A tyrosine on a loop of the target, a HIT family hydrolase from the PVC group, lay against the second and third helices of the starting design, a 76-residue minibinder. All structures and effects described here were obtained by computation, and none was measured by experiment.

Target sequence: MKNLWAPWRIAYIQEHSKETGCFLCNAFQDNQDEKHHIVARGKECFCILNKYPYSSGHLMVAPNRHKPDISDLTEHEMLEIMKLTRSMKDLLTTIMKPEGFNLGVNLGKSAGAGLIGHFHLHIVPRWNGDTNFMPVISEVKVIPQSLEDLYKEFKKHI

Starting binder sequence: GILEELAELIREKAKEEGEKIFELMEELAEKYKDDPEMRKRIAEEVVEALREFEREDPDVFLILAFQDTLQELGLI

This is the structural model for those sequences.
Amino acid sequence: MKNLWAPWRIAYIQEHSKETGCFLCNAFQDNQDEKHHIVARGKECFCILNKYPYSSGHLMVAPNRHKPDISDLTEHEMLEIMKLTRSMKDLLTTIMKPEGFNLGVNLGKSAGAGLIGHFHLHIVPRWNGDTNFMPVISEVKVIPQSLEDLYKEFKKHI
Amino acid sequence: GILEELAELIREKAKEEGEKIFELMEELAEKYKDDPEMRKRIAEEVVEALREFEREDPDVFLILAFQDTLQELGLI
């Protein structure tokens, strides 16, 4: 294959029907964690593999409730989100041995989060000289294993 | 056309004009809410423009903002 491809290339788009509503809410409520790649659930938050990863192992941690802003979270939600983030970062370290991480959120319209957005913290593992900018299709080296294979690997260690 | 304008805006102004770009994406997704082919083309043009942009000056969270927006709009 000449180029690696991102999970959200045309073939992926063609295989999926249009989702209605919030994709995080839909994944959370569907009660099919293997289908949606929800790696862990807490009482008030969950961790899910990003279908369109920036790098291999890209995770998101979100509250169960559809709330757009960090200001909308309860203190319990904030604590649970950070504790789950810590646990998943440690798990990524064990499984994939990244050399660093980008952790953070996008809030507000200027950052692509509309008023109806669902708060989520991105966990993006990184390696030096990293060409795993998975959204960049034509810069592709080898795309890591499918989301399903990666999910199974995570579940072995949880 | 409007898709070419969107793509050019992303390539040249993604860091400076994020809100305007995301509002345009939202407008196009609504205008073509019942047109799967056009929604596919919108997603393709955004992805292509992001690929070109990221090659020159990668910005993880800016890329994630576009990715989240595409997904929230049902374009991917």

The binder's third helix ran past the target's Tyr52 and Tyr54, the strand around Gly104, and His120 and His122. Each step altered the best design so far, termed the template.

The first step made the substitution Ala65→Ile in the third helix, where alanine grazed the target's Asn106, Ala111 and Gly112. In the complex, this was predicted to be an affinity-reducing change. No reliable pose emerged, but a branched side chain may have been too bulky so near the target's backbone.

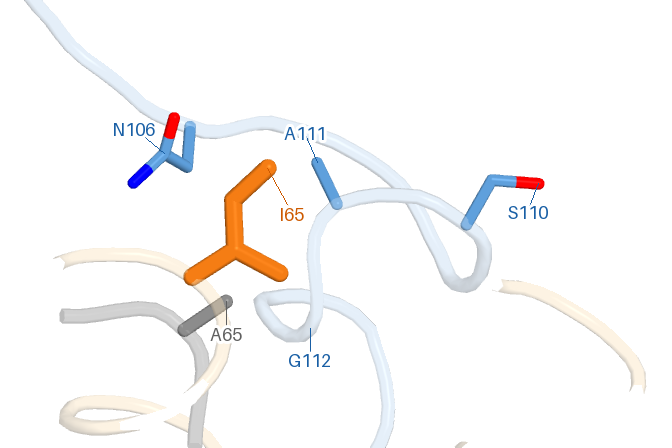
Ala65→Ile beside the target's Asn106, Ala111 and Gly112, with the old side chain in gray, the new in orange and target residues in blue. Only one of the repeated predictions is pictured each time, with dashes for its possible hydrogen bonds; the text counts only contacts that most of the models share.

Leu64→Arg replaced a third-helix leucine that rested against the target's Tyr54, His58 and His122. By the model's reckoning, the variant was a weaker binder than the template. Its placement was uncertain; a long, charged side chain was probably ill suited to packing among these rings.

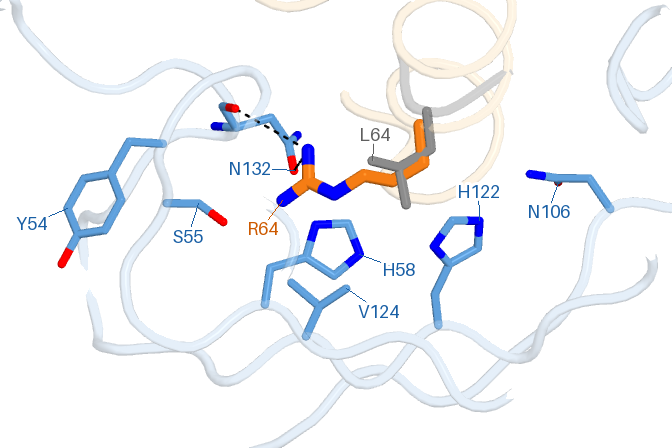
Leu64→Arg with the target's Tyr54, His58 and His122.

Asp68→His/Gln71→Phe altered two positions further along that helix. The aspartate was hydrogen-bonded to the target's His120 and His122, and the glutamine lay against its Phe23 and Tyr52. Introducing the pair greatly decreased predicted affinity. No dependable pose was found, and although two added rings might have crowded the site, neither could be blamed individually.

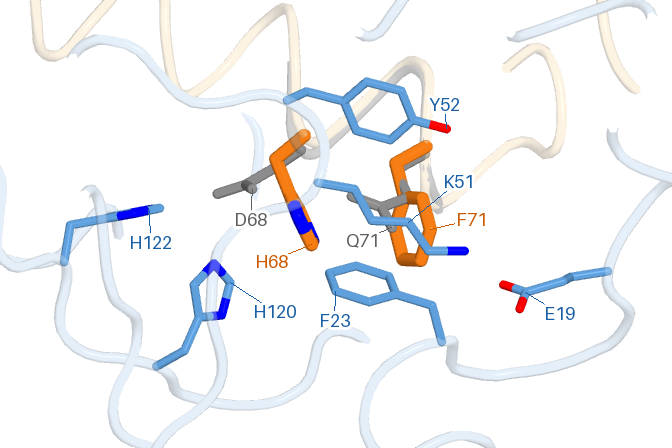
Asp68→His/Gln71→Phe, overlaid on the template's pose, with the target's Phe23, Tyr52, His120 and His122.

Phe61→Ile exchanged a third-helix ring that covered the target's Asn102, Leu103, Gly104 and His122, while its backbone hydrogen-bonded to Asn106. The change was computed to be roughly affinity-neutral and was not retained. Isoleucine kept the Gly104 contact and the backbone bond, while the binder's Val60 and Ala65 settled against the target's Val124 and Asn106, respectively, perhaps compensating for the lost ring.

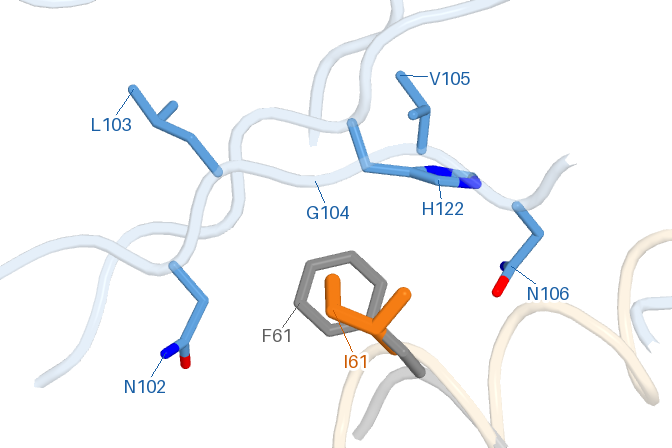
Phe61→Ile with the target's Asn102, Gly104, Asn106 and His122.

Arg39→His concerned a second-helix residue with no steady contact to the target. The model judged the variant a far weaker binder than the template. It could not be positioned with confidence, and the contacts offered no explanation.

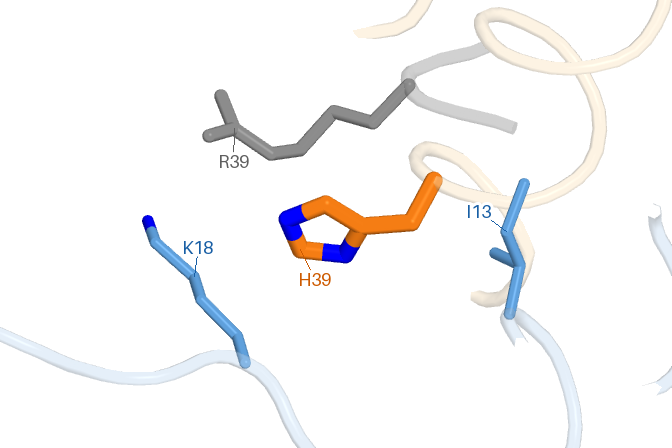
Arg39→His, overlaid on the template's pose, with the target's Ile13 and Lys18.

Val60→Ala shortened a third-helix side chain that leaned on the target's Tyr54. Introducing it lowered the expected affinity. The pose was unresolved, but a lone methyl group presumably covered too little of the tyrosine.

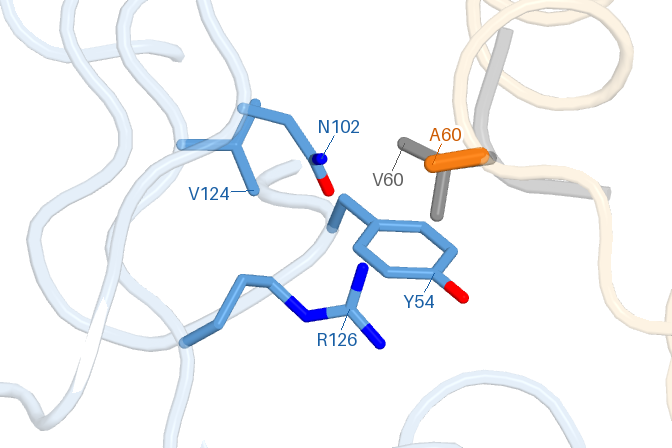
Val60→Ala with the target's Tyr54, Asn102 and Val124.

Leu75→Glu lay in the binder's terminal loop, where leucine made no persistent target contact. For the complex, this was predicted to be a strongly affinity-reducing change. No trustworthy pose resulted. The contacts did not account for the loss, although the leucine may have supported the binder's own fold.

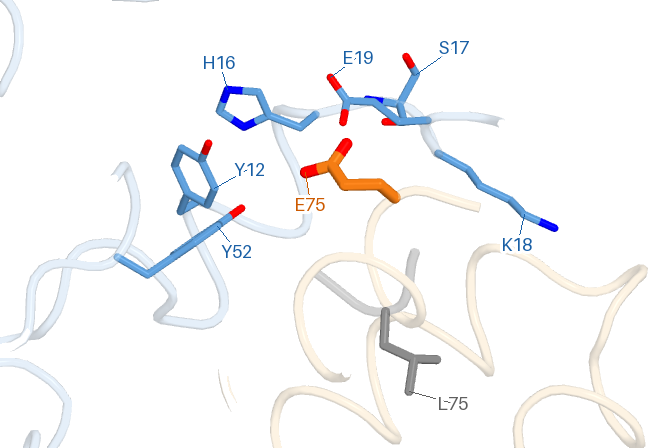
Leu75→Glu, overlaid on the template's pose, with the target's Tyr12, Lys18 and Tyr52.

Glu72→Asp/Ile76→Glu combined a third-helix position that brushed the target's Phe23 and Gly117 with the terminal residue, which rested on its Tyr52. In the model, the variant bound more weakly than the template. Its pose was doubtful; placing a charge against the tyrosine was a plausible cause, but the two substitutions were not separated.

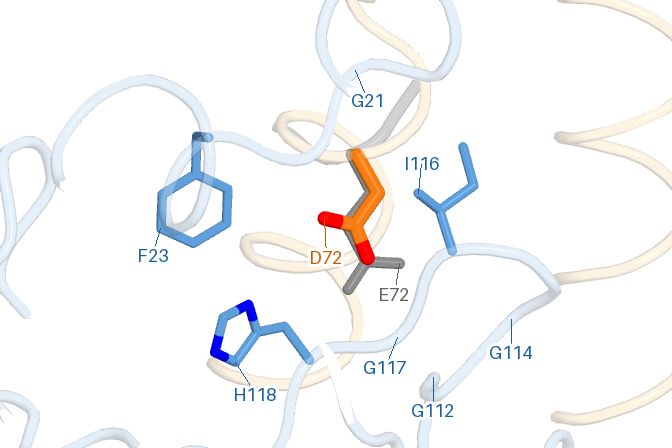
Glu72→Asp with the target's Gly21, Phe23 and Gly117.

Ile76→Asn changed only that terminal residue on the target's Tyr52. Introducing it decreased computed affinity, and no reliable pose was obtained. Together with the preceding step, this suggested that the tyrosine was better served by a hydrophobic partner than a polar one.

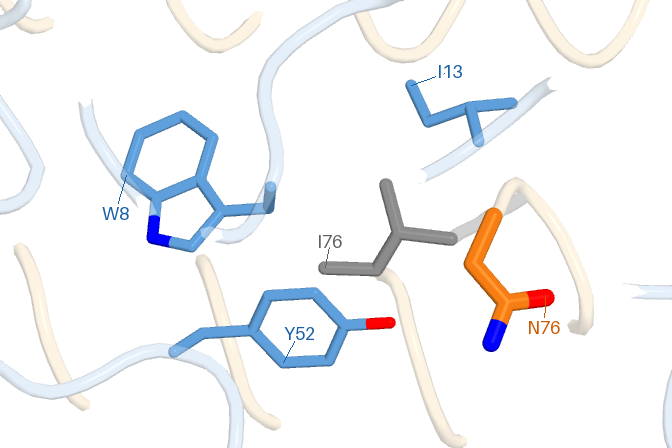
Ile76→Asn, overlaid on the template's pose, with the target's Trp8, Ile13 and Tyr52.

Glu44→Asn/Asp68→Gly replaced a second-helix glutamate without steady target contact and the aspartate bonded to the target's His120 and His122. The pair was predicted to be about affinity-neutral and was not adopted. The pose shifted, Asn44 skimmed the target's Val136, Ile137 and Ser138, and Gly68 held no contact. The histidine bonds thus appeared dispensable, at least in this combination.

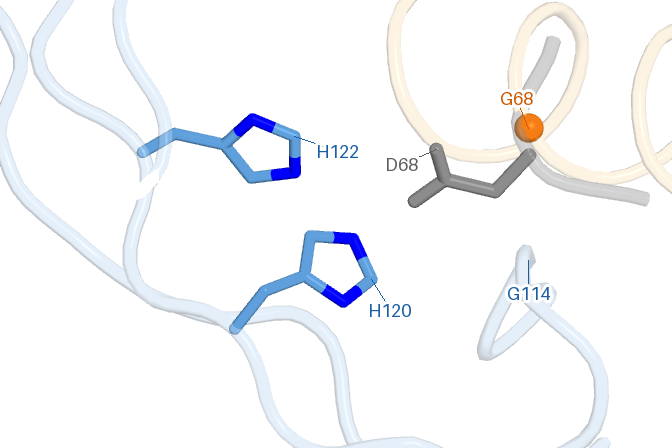
Asp68→Gly with the target's Gly114, His120 and His122.

Val60→Tyr returned to the valine beside the target's Tyr54. By the model's estimate, the variant was a weaker binder than the template. No convincing pose emerged, and the large ring probably exceeded the space available.

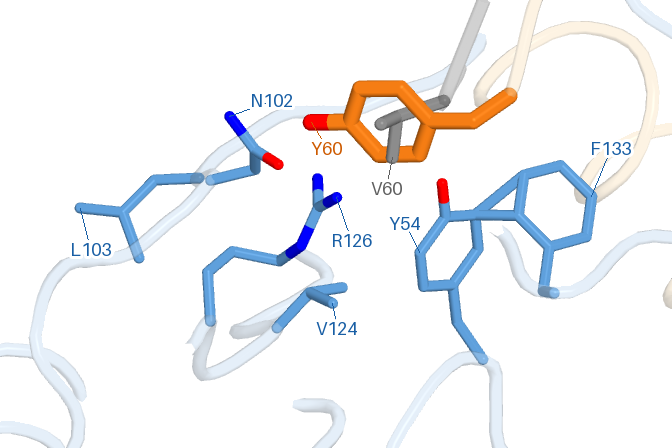
Val60→Tyr with the target's Tyr54, Asn102, Val124 and Arg126.

Val60→Asp placed a carboxylate at the same contact with the target's Tyr54. Introducing it reduced predicted affinity and left the pose uncertain. Since aspartate is close to valine in size, the likelier cost was burying a charge.

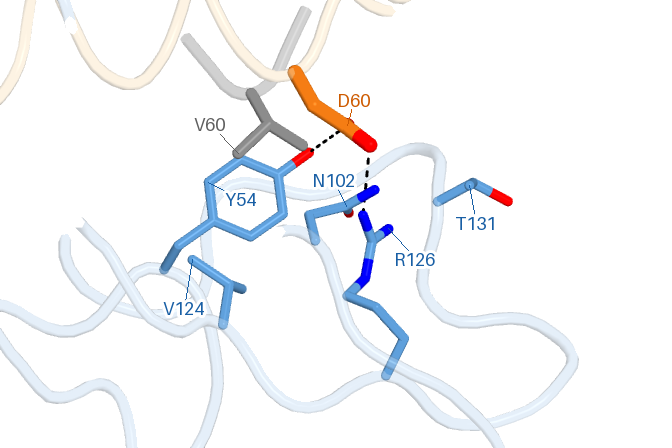
Val60→Asp with the target's Tyr54, Val124 and Arg126.

Arg39→Asp reversed the charge of the second-helix arginine that lacked a steady target partner. This was computed to be a strongly affinity-reducing change, with no dependable pose. The interface again gave no reason, but both replacements were consistent with a role for arginine in stabilizing the binder itself.

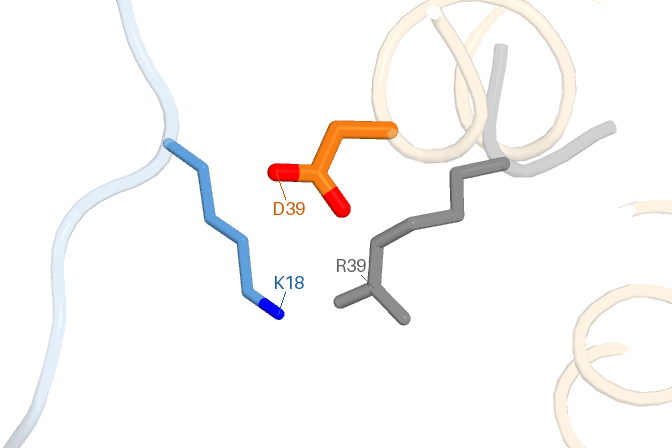
Arg39→Asp, overlaid on the template's pose, with the target's Lys18.

Arg51→Phe replaced a second-helix arginine that lay against the target's Val136. By the model's reckoning, the variant was a stronger binder, and it became the template. The phenylalanine met the target's Leu4 and Ala6, and the binder's Glu72 now pressed on the target's Phe23. An uncharged ring probably suited the nonpolar residues near the target's amino terminus.

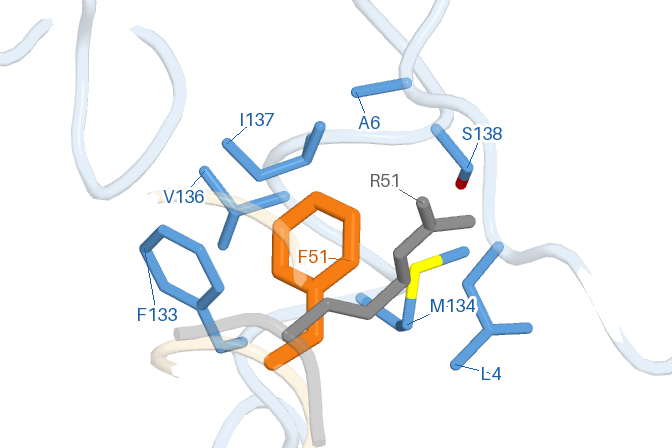
Arg51→Phe with the target's Leu4, Ala6 and Val136.

Glu72→Tyr altered the glutamate now resting on the target's Phe23. Introducing it increased predicted affinity, and it was carried forward. Tyr72 lay against the target's Gly21, Cys22, Leu115 and Ile116 and formed a main-chain hydrogen bond with Gly21. The binder's Ala43 reached the target's Ile13, Asp68 gained the target's Phe23 but lost its bond to His122, and the binder's Phe22 left the target's Ser110. Bridging two target loops with one ring apparently outweighed these losses.

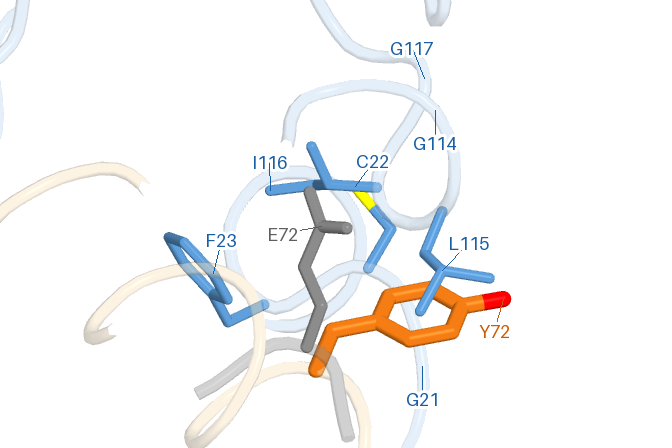
Glu72→Tyr with the target's Gly21, Cys22, Phe23, Leu115 and Ile116.

Gln67→Ile removed a third-helix amide that hydrogen-bonded to the backbone of the target's Tyr52. The change was predicted to be approximately affinity-neutral, so glutamine stayed. Isoleucine packed against the target's Trp8 and Tyr52, seemingly trading the hydrogen bond for nonpolar contact of similar worth.

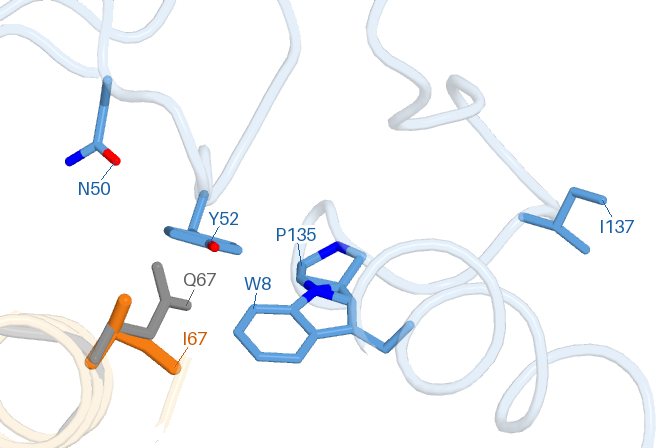
Gln67→Ile with the target's Trp8, Asn50 and Tyr52.

Val60→Ile/Ile63→Phe enlarged two third-helix residues that both touched the target's Tyr54. The model rated the variant a stronger binder than the template, and both substitutions were kept. Both residues stayed on Tyr54, Ile60 also reached the target's Asn102 and Val124, and the binder's Ala43 lost the target's Ile13. Fuller hydrophobic packing around the tyrosine was the likely reason, though neither substitution was tested alone.

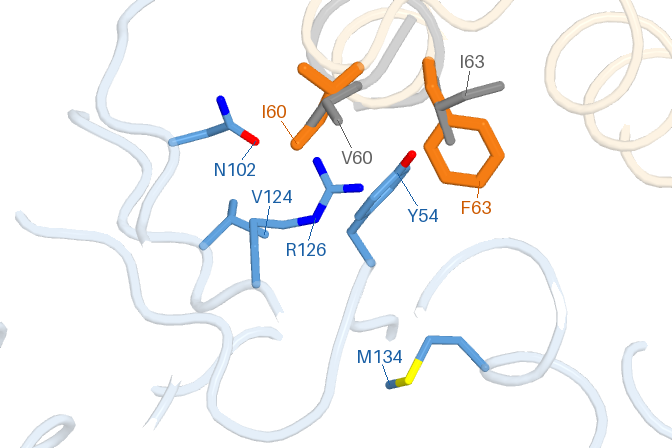
Val60→Ile/Ile63→Phe with the target's Tyr54, Asn102 and Val124.

The best design overall carried Arg51→Phe/Val60→Ile/Ile63→Phe/Glu72→Tyr. It had a confidently modelled interface and was predicted to bind far better than the starting design.

Final binder sequence: GILEELAELIREKAKEEGEKIFELMEELAEKYKDDPEMRKRIAEEVVEALFEFEREDPDIFLFLAFQDTLQYLGLI

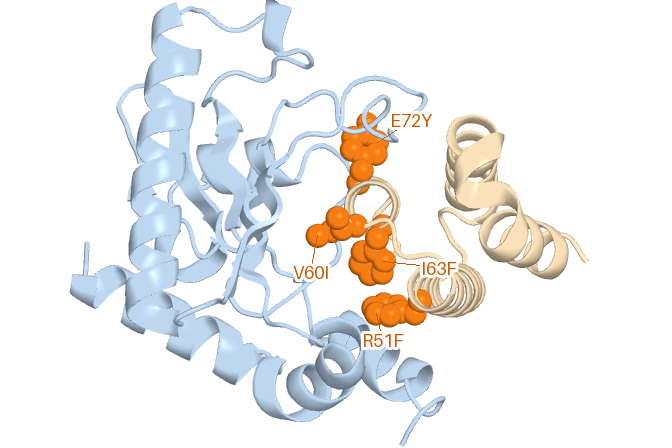
The final complex, with the target in pale blue, the binder in pale orange and side chains differing from the start as orange spheres.

The predictions favored a binder whose third helix surrounded the target's Tyr54 with hydrophobic side chains: a medium-sized branched residue at 60, paired with phenylalanine at 63, and leucine at 64. They also favored aromatic rings at binder positions 51 and 72, the former lying on the target's Trp5 and Arg9 in the final model and the latter spanning its Gly21 and Leu115 loops, along with isoleucine at 76 against the target's Tyr52. Binder position 61 accepted phenylalanine or isoleucine, position 67 glutamine or isoleucine, and Asp68 could give way to glycine when accompanied by Glu44→Asn. The predictions argued against added bulk at binder position 65, a charge at 60 or 64, a very small or very large residue at 60, a polar residue at 76, and rings at 68 and 71 together. They also favored preserving the binder's Arg39 and Leu75, even though neither held a steady contact with the target.